Fitting a nanobody to the helical face of a DUF3572 protein

How do you grip a surface where oily and polar groups lie side by side? The site on this DUF3572 domain-containing protein from Rhodobacterales is mostly helical, and it mixes leucine, isoleucine and phenylalanine with serine, asparagine and lysine. A binder has to cover the first kind without leaving the second short of hydrogen bonds.

The target sequence: MKNKEYAEVKALEALNWLSKNPDRLADFLHLNGASISDIFERSKDPEFLVFIIEYCLSSDEIAIECSYALSIKPEELMEILSLLPGGDSYNWT

The starting nanobody: QVQLVESGGGLVQPGGSLRLSCAASGSDSNLILMGWYRQAPGEQRESVASMFSGDLTDYADSVKGRFTISRDNAKNTVALQMNSLKPEDTAVYYCHALFIRGYSLEDYWGQGTQVTVSS

A model of the two together, with the target as the first chain:
């Protein structure tokens, strides 16, 4: 059964994937207006993992790459997002 | 149990060079980034240089062109080459690492090494 803890583990796996892929990581930082030093400070924000999964969902190409690295199907990324703190459907506007 | 060990600090004249090294001990392969912070007396700790596991790097504006962070062949070891040192670089330099442990992000700090730039 997928739950919040499963989603958090998968989002951290996505961060690990980003940390090893400098082109994608640089892209993520530019889209979020962030520097590398901001990653540590942002990692204390409970919504940090949402930003990671939202990046992975920002294009079909990225979603395919990220989901392959996580050994999941691309469509599971939306389910993961909905289970993360600040990422569920009742927080959307 | 991750431990960070810094080395290479000391006293140097303005314009001189030092090389700091930091080794992370532990078997955790989920390293996200390593880097260096510094803190002068009465000031807040500030980021100096960082390197992600995939080698993307970032530097504070005050050290760009003078400092170089690099990874040696050991996968959890980084060095900071500090050239053209100035008195304002005087600080305690701390190694910092961010790891994934289980389903949380955990950071670790070294004990620090003093760098003093003085004539």
């Amino acid at each position: 059964m997928k739950n919040k803890e499963y989603a958090e583990v998968k989002a951290l796996e996505a961060l690990n994937w980003l940390s090893k892929n400098p082109d994608r990581l640089a892209d993520f930082l530019h889209l979020n207006g962030a520097s590398i030093s901001d990653i540590f400070e942002r990692s204390k924000d409970p919504e940090f993992l949402v930003f990671i999964i939202e990046y992975c969902l920002s294009s079909d190409e990225i979603a395919i790459e990220c989901s392959y690295a996580l050994s999941i199907k691309p469509e599971e990324l939306m389910e993961i997002l909905s289970l993360l703190p600040g990422g569920d459907s009742y927080n959307w506007t | 149990q991750v431990q960070l060990v810094e080395s290479g600090g000391g006293l140097v004249q303005p314009g001189g060079s030092l090389r700091l090294s930091c080794a992370a001990s532990g078997s955790d392969s989920n390293l996200i980034l390593m880097g260096w912070y510094r803190q002068a007396p009465g000031e807040q700790r500030e980021s100096v240089a960082s390197m992600f596991s995939g080698d993307l790097t970032d530097y504070a504006d005050s050290v760009k062109g003078r400092f170089t962070i690099s990874r040696d062949n050991a996968k959890n070891t980084v060095a900071l080459q500090m050239n053209s040192l100035k008195p304002e670089d005087t600080a305690v330099y701390y190694c910092h690492a961010l790891f994934i442990r289980g389903y949380s992000l955990e950071d670790y700090w070294g004990q620090g090494t003093q760098v003093t730039v003085s004539s």

Every structure and binding outcome here comes from computer prediction rather than measurement. Residues are numbered sequentially along each chain, not by an antibody scheme, and swaps are always in the binder. Each mutant is built from and compared with the reference, the best design so far, beginning with the starting nanobody.

Would I32D with Y103W hurt how this binder sticks to the target? Prediction: yes, badly. In the first binding loop, CDR1, Ile32 rests against the target's Leu15, Asn16 and Ser19, whereas Asp32 only grazes Ser19. In CDR3, Tyr103 lies on the target's Glu5 and Val9, while tryptophan makes only glancing contacts. A charge probably suits Ile32's partly oily niche poorly, but the swaps are not tested separately.

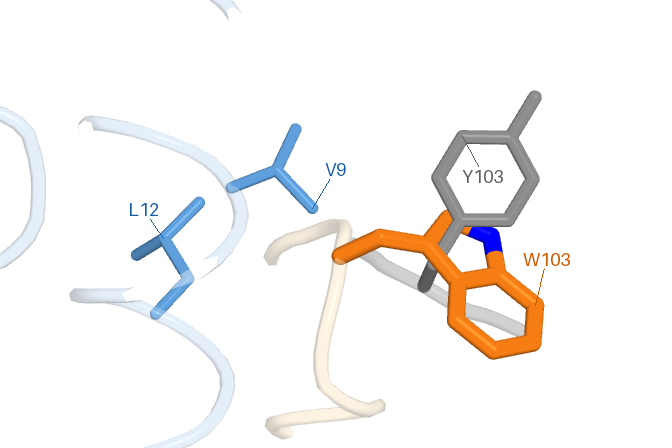
Y103W near the target's Val9 and Leu12, with the old side chain gray, the new one orange and target residues blue. Each close-up shows one of several predicted models, with close polar atoms joined by dashes; the description keeps to bonds found in a majority of the models.

Does D58E with D107E weaken or strengthen binding? Prediction: it strengthens it. In CDR2, Asp58 touches the target's Ile36 and hydrogen-bonds to its backbone. Glu58, one carbon longer, keeps both interactions, reaches Ser35 and also bonds to the backbone of Ser37. In CDR3, Glu107 sits on the target's Phe40 as aspartate does. Better reach at 58 is a plausible explanation, and both swaps enter the reference.

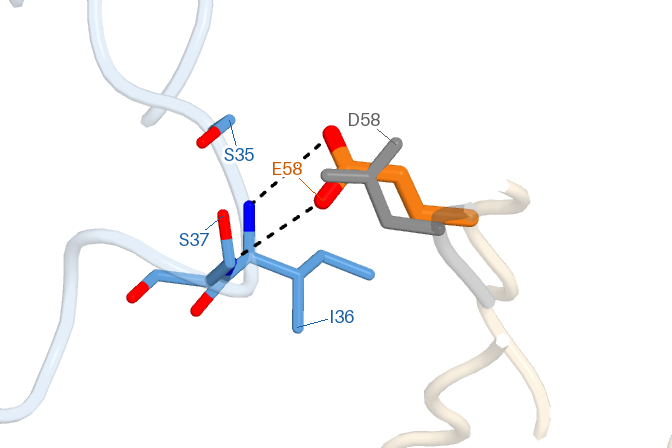
D58E beside the target's Ser35, Ile36 and Ser37.

How would binding shift if the binder took on L98E, G102R and Y103G in CDR3? Prediction: it would likely weaken sharply. Leu98 covers the target's Ile39 and Phe40, while Glu98 forms a salt bridge with Lys44 instead. Arg102 finds no lasting partner, and Gly103 retains only a trace of tyrosine's contact. The whole binder moves, pulling its Phe52 off the target's Leu25 and Ile36.

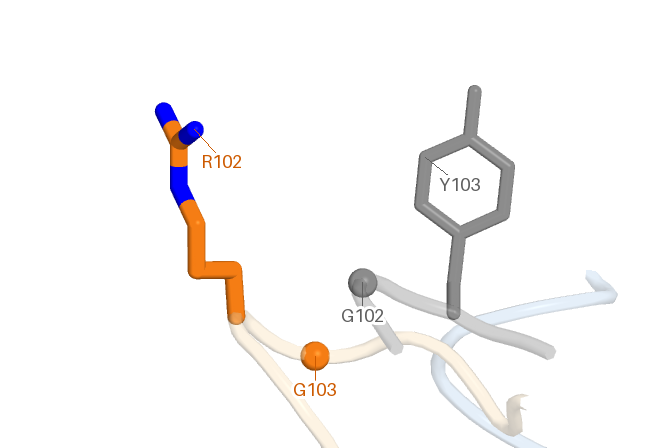
Y103G and G102R, with the old binder overlaid on the new pose.

Is the mutant with L98E alone a poorer binder than the reference? Prediction: yes, far poorer. Glu98 again pairs with the target's Lys44, and the binder again moves, so this swap is enough to do the damage. In this setting, a salt bridge apparently cannot repay the lost nonpolar contact with Ile39 and Phe40.

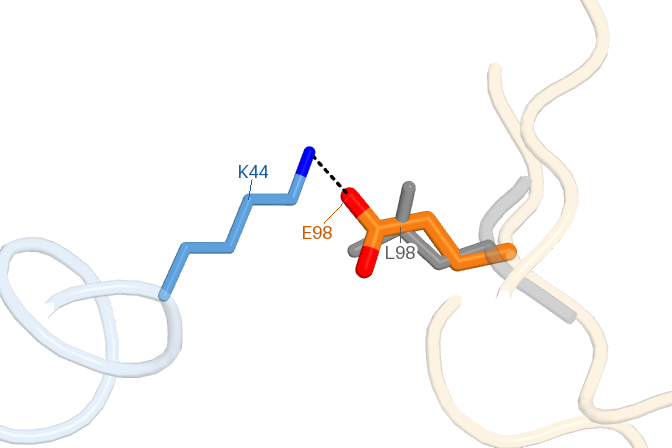
L98E and the target's Lys44, with the old binder overlaid on the new pose.

Would I32V, L33H and Y103P together hurt binding? Prediction: yes. The shorter Val32 only brushes the target's Asn16 and Ser19, where isoleucine fits closely. His33, like leucine, scarcely meets Ile36, and Pro103 keeps tyrosine's hold on Glu5 and Val9. Looser packing at 32 is the visible change, though any of the swaps could contribute.

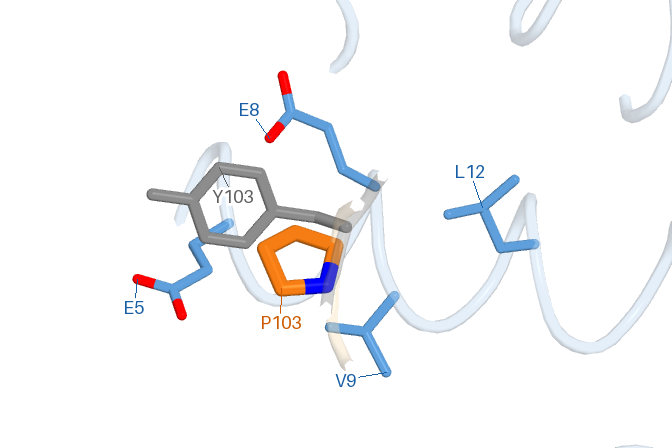
Y103P near the target's Glu5, Glu8, Val9 and Leu12.

Does S104A in CDR3 weaken or strengthen binding? Prediction: neither; it holds steady. Serine and alanine both just skim the target's Leu12, so the hydroxyl seems to add little. The reference stays as it is.

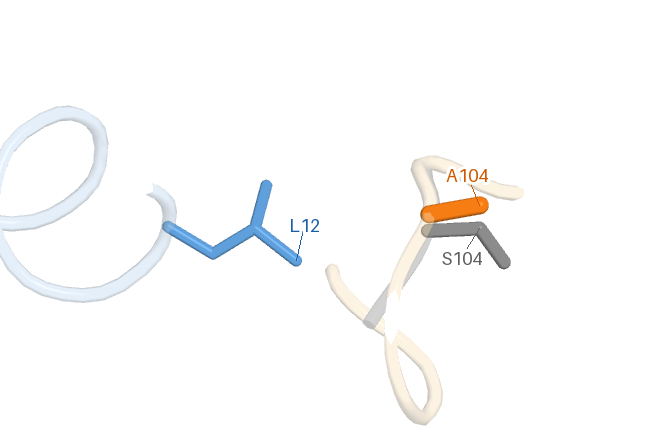
S104A beside the target's Leu12.

How would binding shift with I32M, F52Y and L105R? Prediction: it would likely fall a long way. Met32 trades the target's Ser19 for Leu12. In CDR2, Tyr52 leaves Leu25 and Ile36 for Leu15 and Phe40, and in CDR3, Arg105 leaves Leu15 and Ser43 for Leu12 and Lys44. The binder shifts, and its Gly54 loses a backbone hydrogen bond to the target's Ser19. New polar groups on an oily patch may be responsible, but no single swap can be blamed.

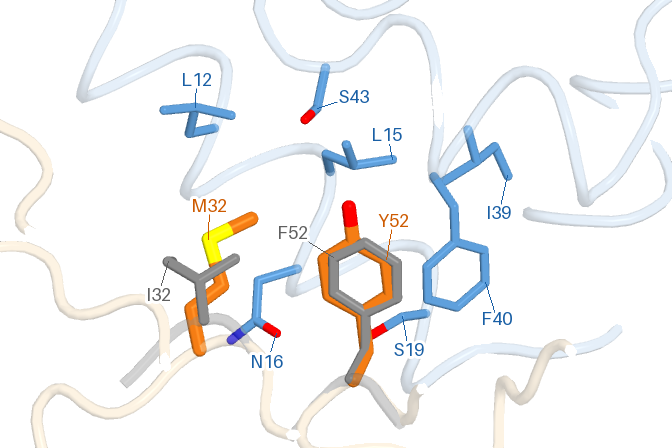
F52Y and I32M among the target's Leu12, Leu15, Asn16, Ser19, Ile39 and Phe40.

Is the I32L mutant a poorer binder than the reference? Prediction: no, an equivalent one, and it is not carried forward. Leu32 settles on the target's Leu15 in place of Asn16 and Ser19, while the binder's Leu105 moves from Leu15 to Leu12. A nonpolar side chain of the same size seems simply to redistribute the packing.

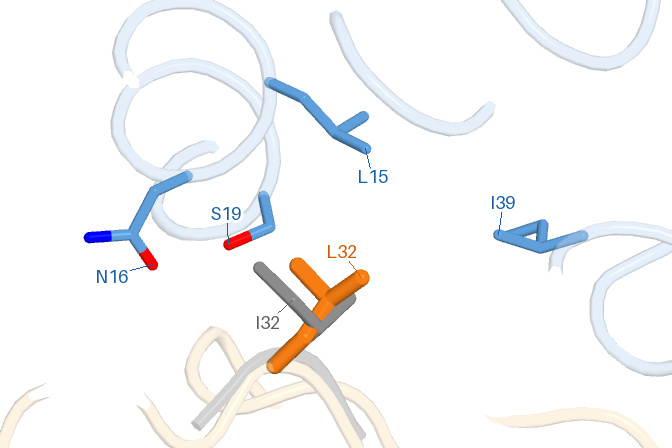
I32L near the target's Leu15, Asn16, Ser19 and Ile39.

Would N30G in CDR1 hurt the binder's hold? Prediction: no, likely no real effect. Asn30 only grazes the target's Asn16, so little is lost when glycine gives up that contact. The reference is unchanged.

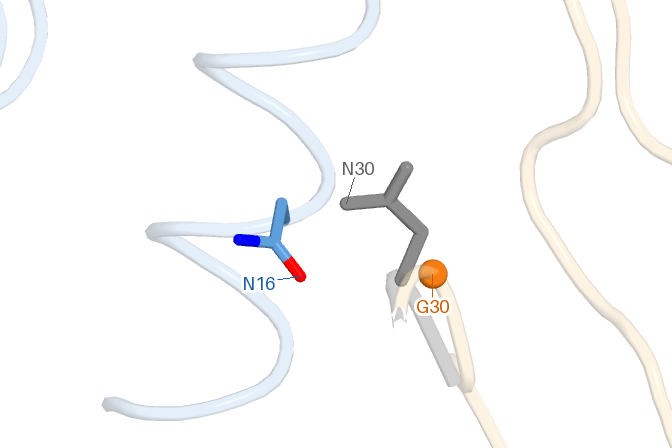
N30G near the target's Asn16.

Does L98E with Y103G weaken or strengthen binding? Prediction: it weakens it greatly. Glu98 once more exchanges the target's Ile39 and Phe40 for a salt bridge to Lys44, and Gly103 keeps just a faint touch on Val9. The loss resembles that from L98E alone, so it reveals little about the glycine.

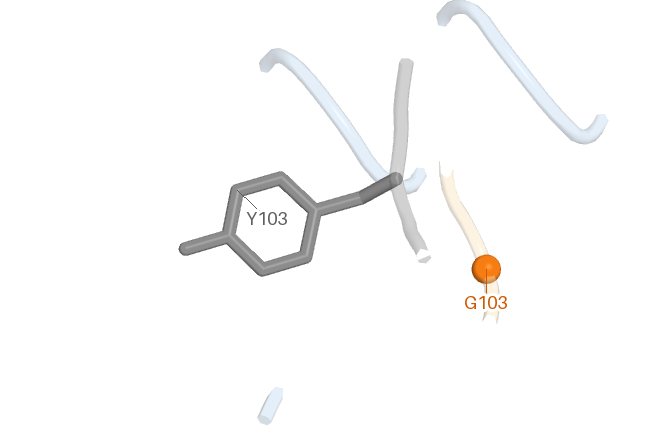
Y103G, with the old binder overlaid on the new pose.

How would binding shift if the binder took on E58L? Prediction: it would likely weaken drastically. Glu58 accepts hydrogen bonds from the target's backbone at Ile36 and Ser37, which a leucine side chain cannot do. The mutant has no reliable modelled placement, so its contacts are unknown, but the result suggests that these bonds help anchor the binder.

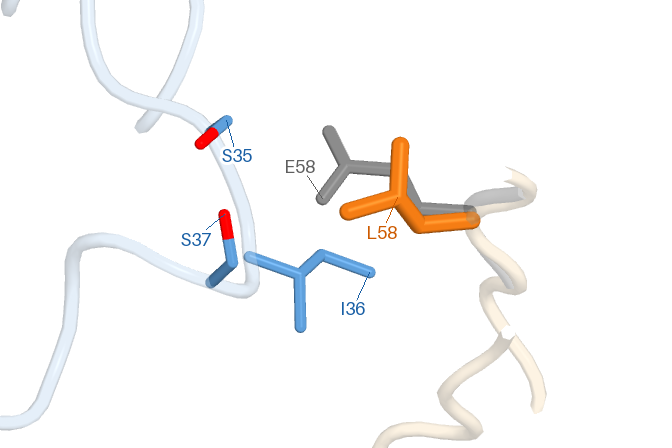
E58L overlaid on the earlier pose, beside the target's Ser35, Ile36 and Ser37.

Is the mutant with D55G and Y103G a poorer binder than the reference? Prediction: no, about equal, so the reference stands. Position 55 in CDR2 has no lasting target contact with either residue. Gly103 gives up tyrosine's packing on the target's Glu5 and Val9 at no apparent cost, suggesting that the ring is dispensable.

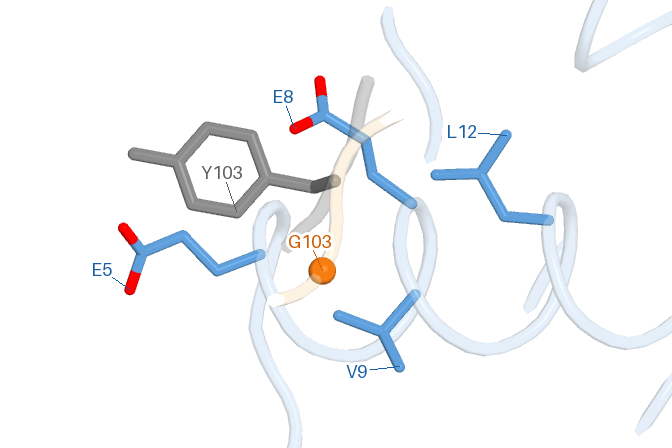
Y103G near the target's Glu5, Glu8, Val9 and Leu12.

Would S50E, S53R and G54L in CDR2 hurt binding? Prediction: yes, severely. Glu50 stays on the target's Ile36, and Arg53 keeps serine's hydrogen bond to Ser19 while adding one to Asn16. Leu54, however, loses glycine's backbone bond to Ser19. Glycine permits backbone shapes that leucine resists, which may matter here, although a charge beside Ile36 could also be costly.

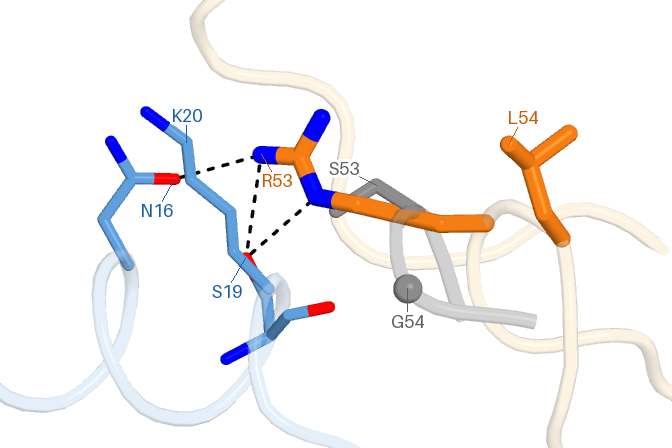
S53R and G54L near the target's Asn16, Ser19 and Lys20.

Does combining L98I, Y103F and L105F weaken or strengthen binding? Prediction: it weakens it markedly. In the reference, these CDR3 positions cover the target's Ile39 and Phe40, Glu5 and Val9, and Leu15 and Ser43, respectively. The mutant cannot be placed with confidence, so contacts offer no explanation. All the new side chains are nonpolar, which hints that shape matters as well as oiliness.

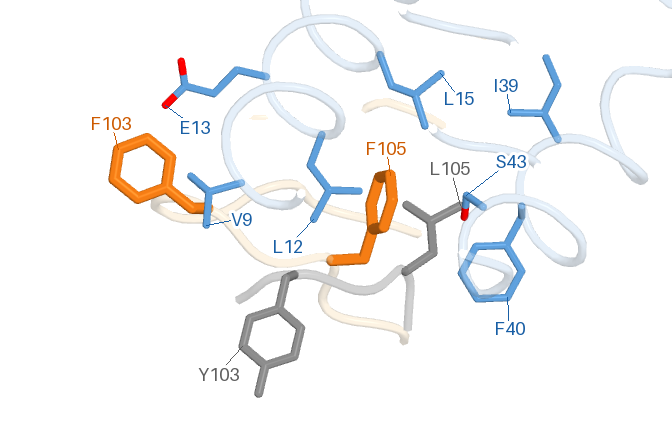
L105F and Y103F near the target's Val9, Leu12, Leu15, Ile39 and Phe40.

How would binding shift with T57S in CDR2? Prediction: it would probably strengthen, and Ser57 joins the reference. Both residues merely brush the target's Ile36. Elsewhere, the binder's Ile32 gains Leu15 and Leu33 gains Ile36, while Phe52 and Leu98 lose Ile39. Removing a methyl group may let the loop settle differently, but the contacts give no clear reason.

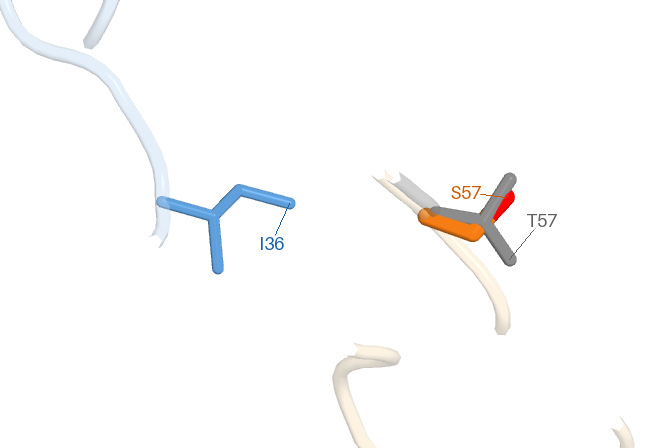
T57S near the target's Ile36.

Is the mutant with G54L, S57T and I100V a poorer binder than the reference? Prediction: yes, much poorer. Leu54 again lacks the backbone bond to the target's Ser19, and the neighboring Ser53 loses a hydrogen bond there too. Thr57 undoes the previous gain, and in CDR3, Val100 keeps the target's Leu12 but loses Asn16. Suspicion of G54L grows, though it is never tested alone.

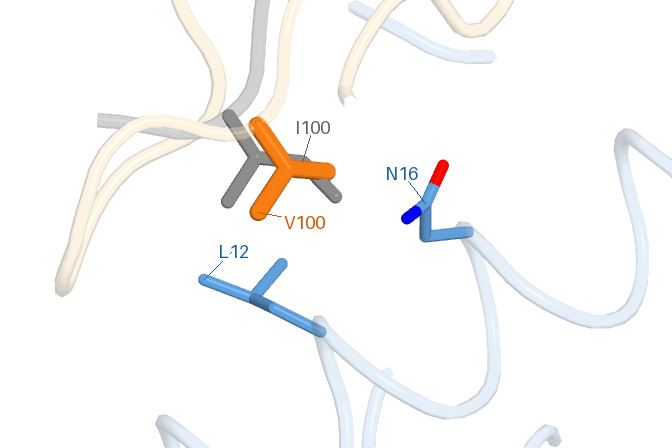
I100V beside the target's Leu12 and Asn16.

Would E58D hurt how the binder sticks? Prediction: yes. Aspartate has the same charge, yet here it only skims the target's Ile36, losing the contact with Ser35 and the backbone bonds to Ile36 and Ser37. Taken with the leucine result, this suggests that position 58 needs both a hydrogen-bond acceptor and the length to deliver it.

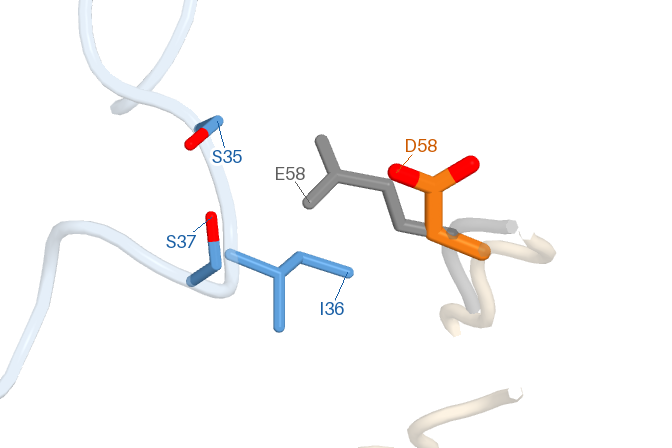
E58D beside the target's Ser35, Ile36 and Ser37.

Does S53T with L98E weaken or strengthen binding? Prediction: it weakens it. Thr53 hydrogen-bonds to the target's Asn16 instead of Ser19, and Glu98 leaves Phe40 for a salt bridge with Lys44. The binder shifts, taking its Ile32 off Leu15 and Ser19. This echoes the earlier Glu98 mutants and leaves threonine's own effect uncertain.

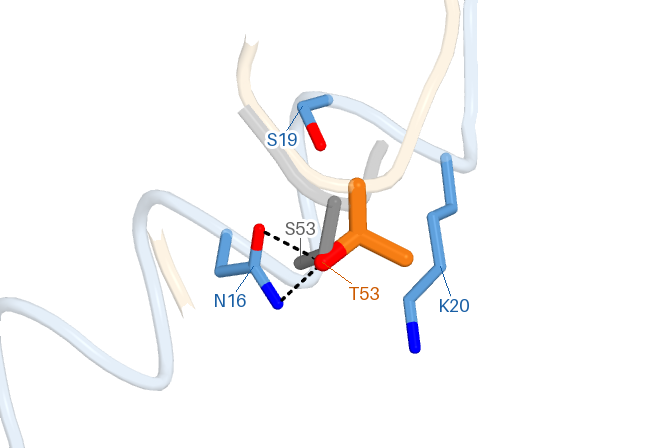
S53T near the target's Asn16, Ser19 and Lys20, with the old binder overlaid on the new pose.

How would binding shift if the binder took on F52A, L98E and R101L? Prediction: it would probably strengthen, and all three swaps are kept. Ala52 only grazes the target's Ser19, Leu25 and Ile36, which phenylalanine covers, but the binder's Leu33 gains Ile39, Ser50 gains Ile36, and Ser53 now bonds to Ser19 backbone to backbone. Glu98 stays on Phe40, as leucine does, with no salt bridge to Lys44. Position 101 in CDR3 has no lasting contact before or after. Perhaps removing the ring lets the binder seat in a way that accommodates glutamate, but the credit cannot be assigned to one swap.

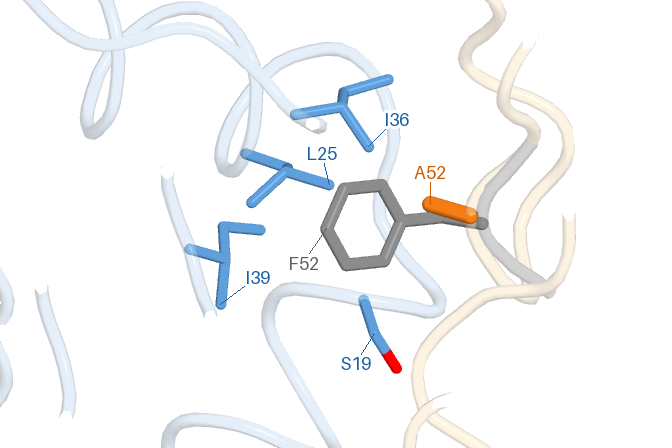
F52A near the target's Ser19, Leu25, Ile36 and Ile39.

This mutant is the best design overall, carrying F52A, T57S, D58E, L98E, R101L and D107E. It is predicted to bind far better than the starting nanobody, with a confidently modelled interface.

The final sequence: QVQLVESGGGLVQPGGSLRLSCAASGSDSNLILMGWYRQAPGEQRESVASMASGDLSEYADSVKGRFTISRDNAKNTVALQMNSLKPEDTAVYYCHAEFILGYSLEEYWGQGTQVTVSS

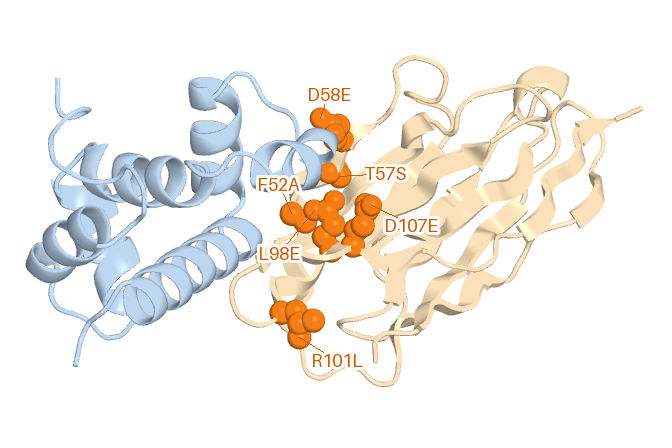
The final complex, with the target pale blue, the binder pale orange and the side chains that differ from the start as orange spheres.

So what does this target want? The predictions favor glutamate at binder position 58, reaching the target's backbone at Ile36, and a CDR2 whose Ser53 and Gly54 pair with the backbone of Ser19. Around these, they favor nonpolar packing: isoleucine or leucine at 32 near the target's Leu15, Leu33 and Leu56 over Ile36 and its neighbors, Ile100 on Leu12, and Leu105 on Ile39 and Phe40. Serine is preferred to threonine at 57, while positions 30, 55, 103 and 104 appear to tolerate smaller residues.

The predictions argue against shortening Glu58 or making it nonpolar and, less firmly because these swaps come in groups, against bulk at 54, a charge at 32, and arginine or phenylalanine at 105. Position 98 depends on its surroundings. Glutamate is disfavored whenever it leaves the target's Phe40 for Lys44, yet it belongs to the best design, where it stays on Phe40 in a binder that also carries Ala52 and Leu101.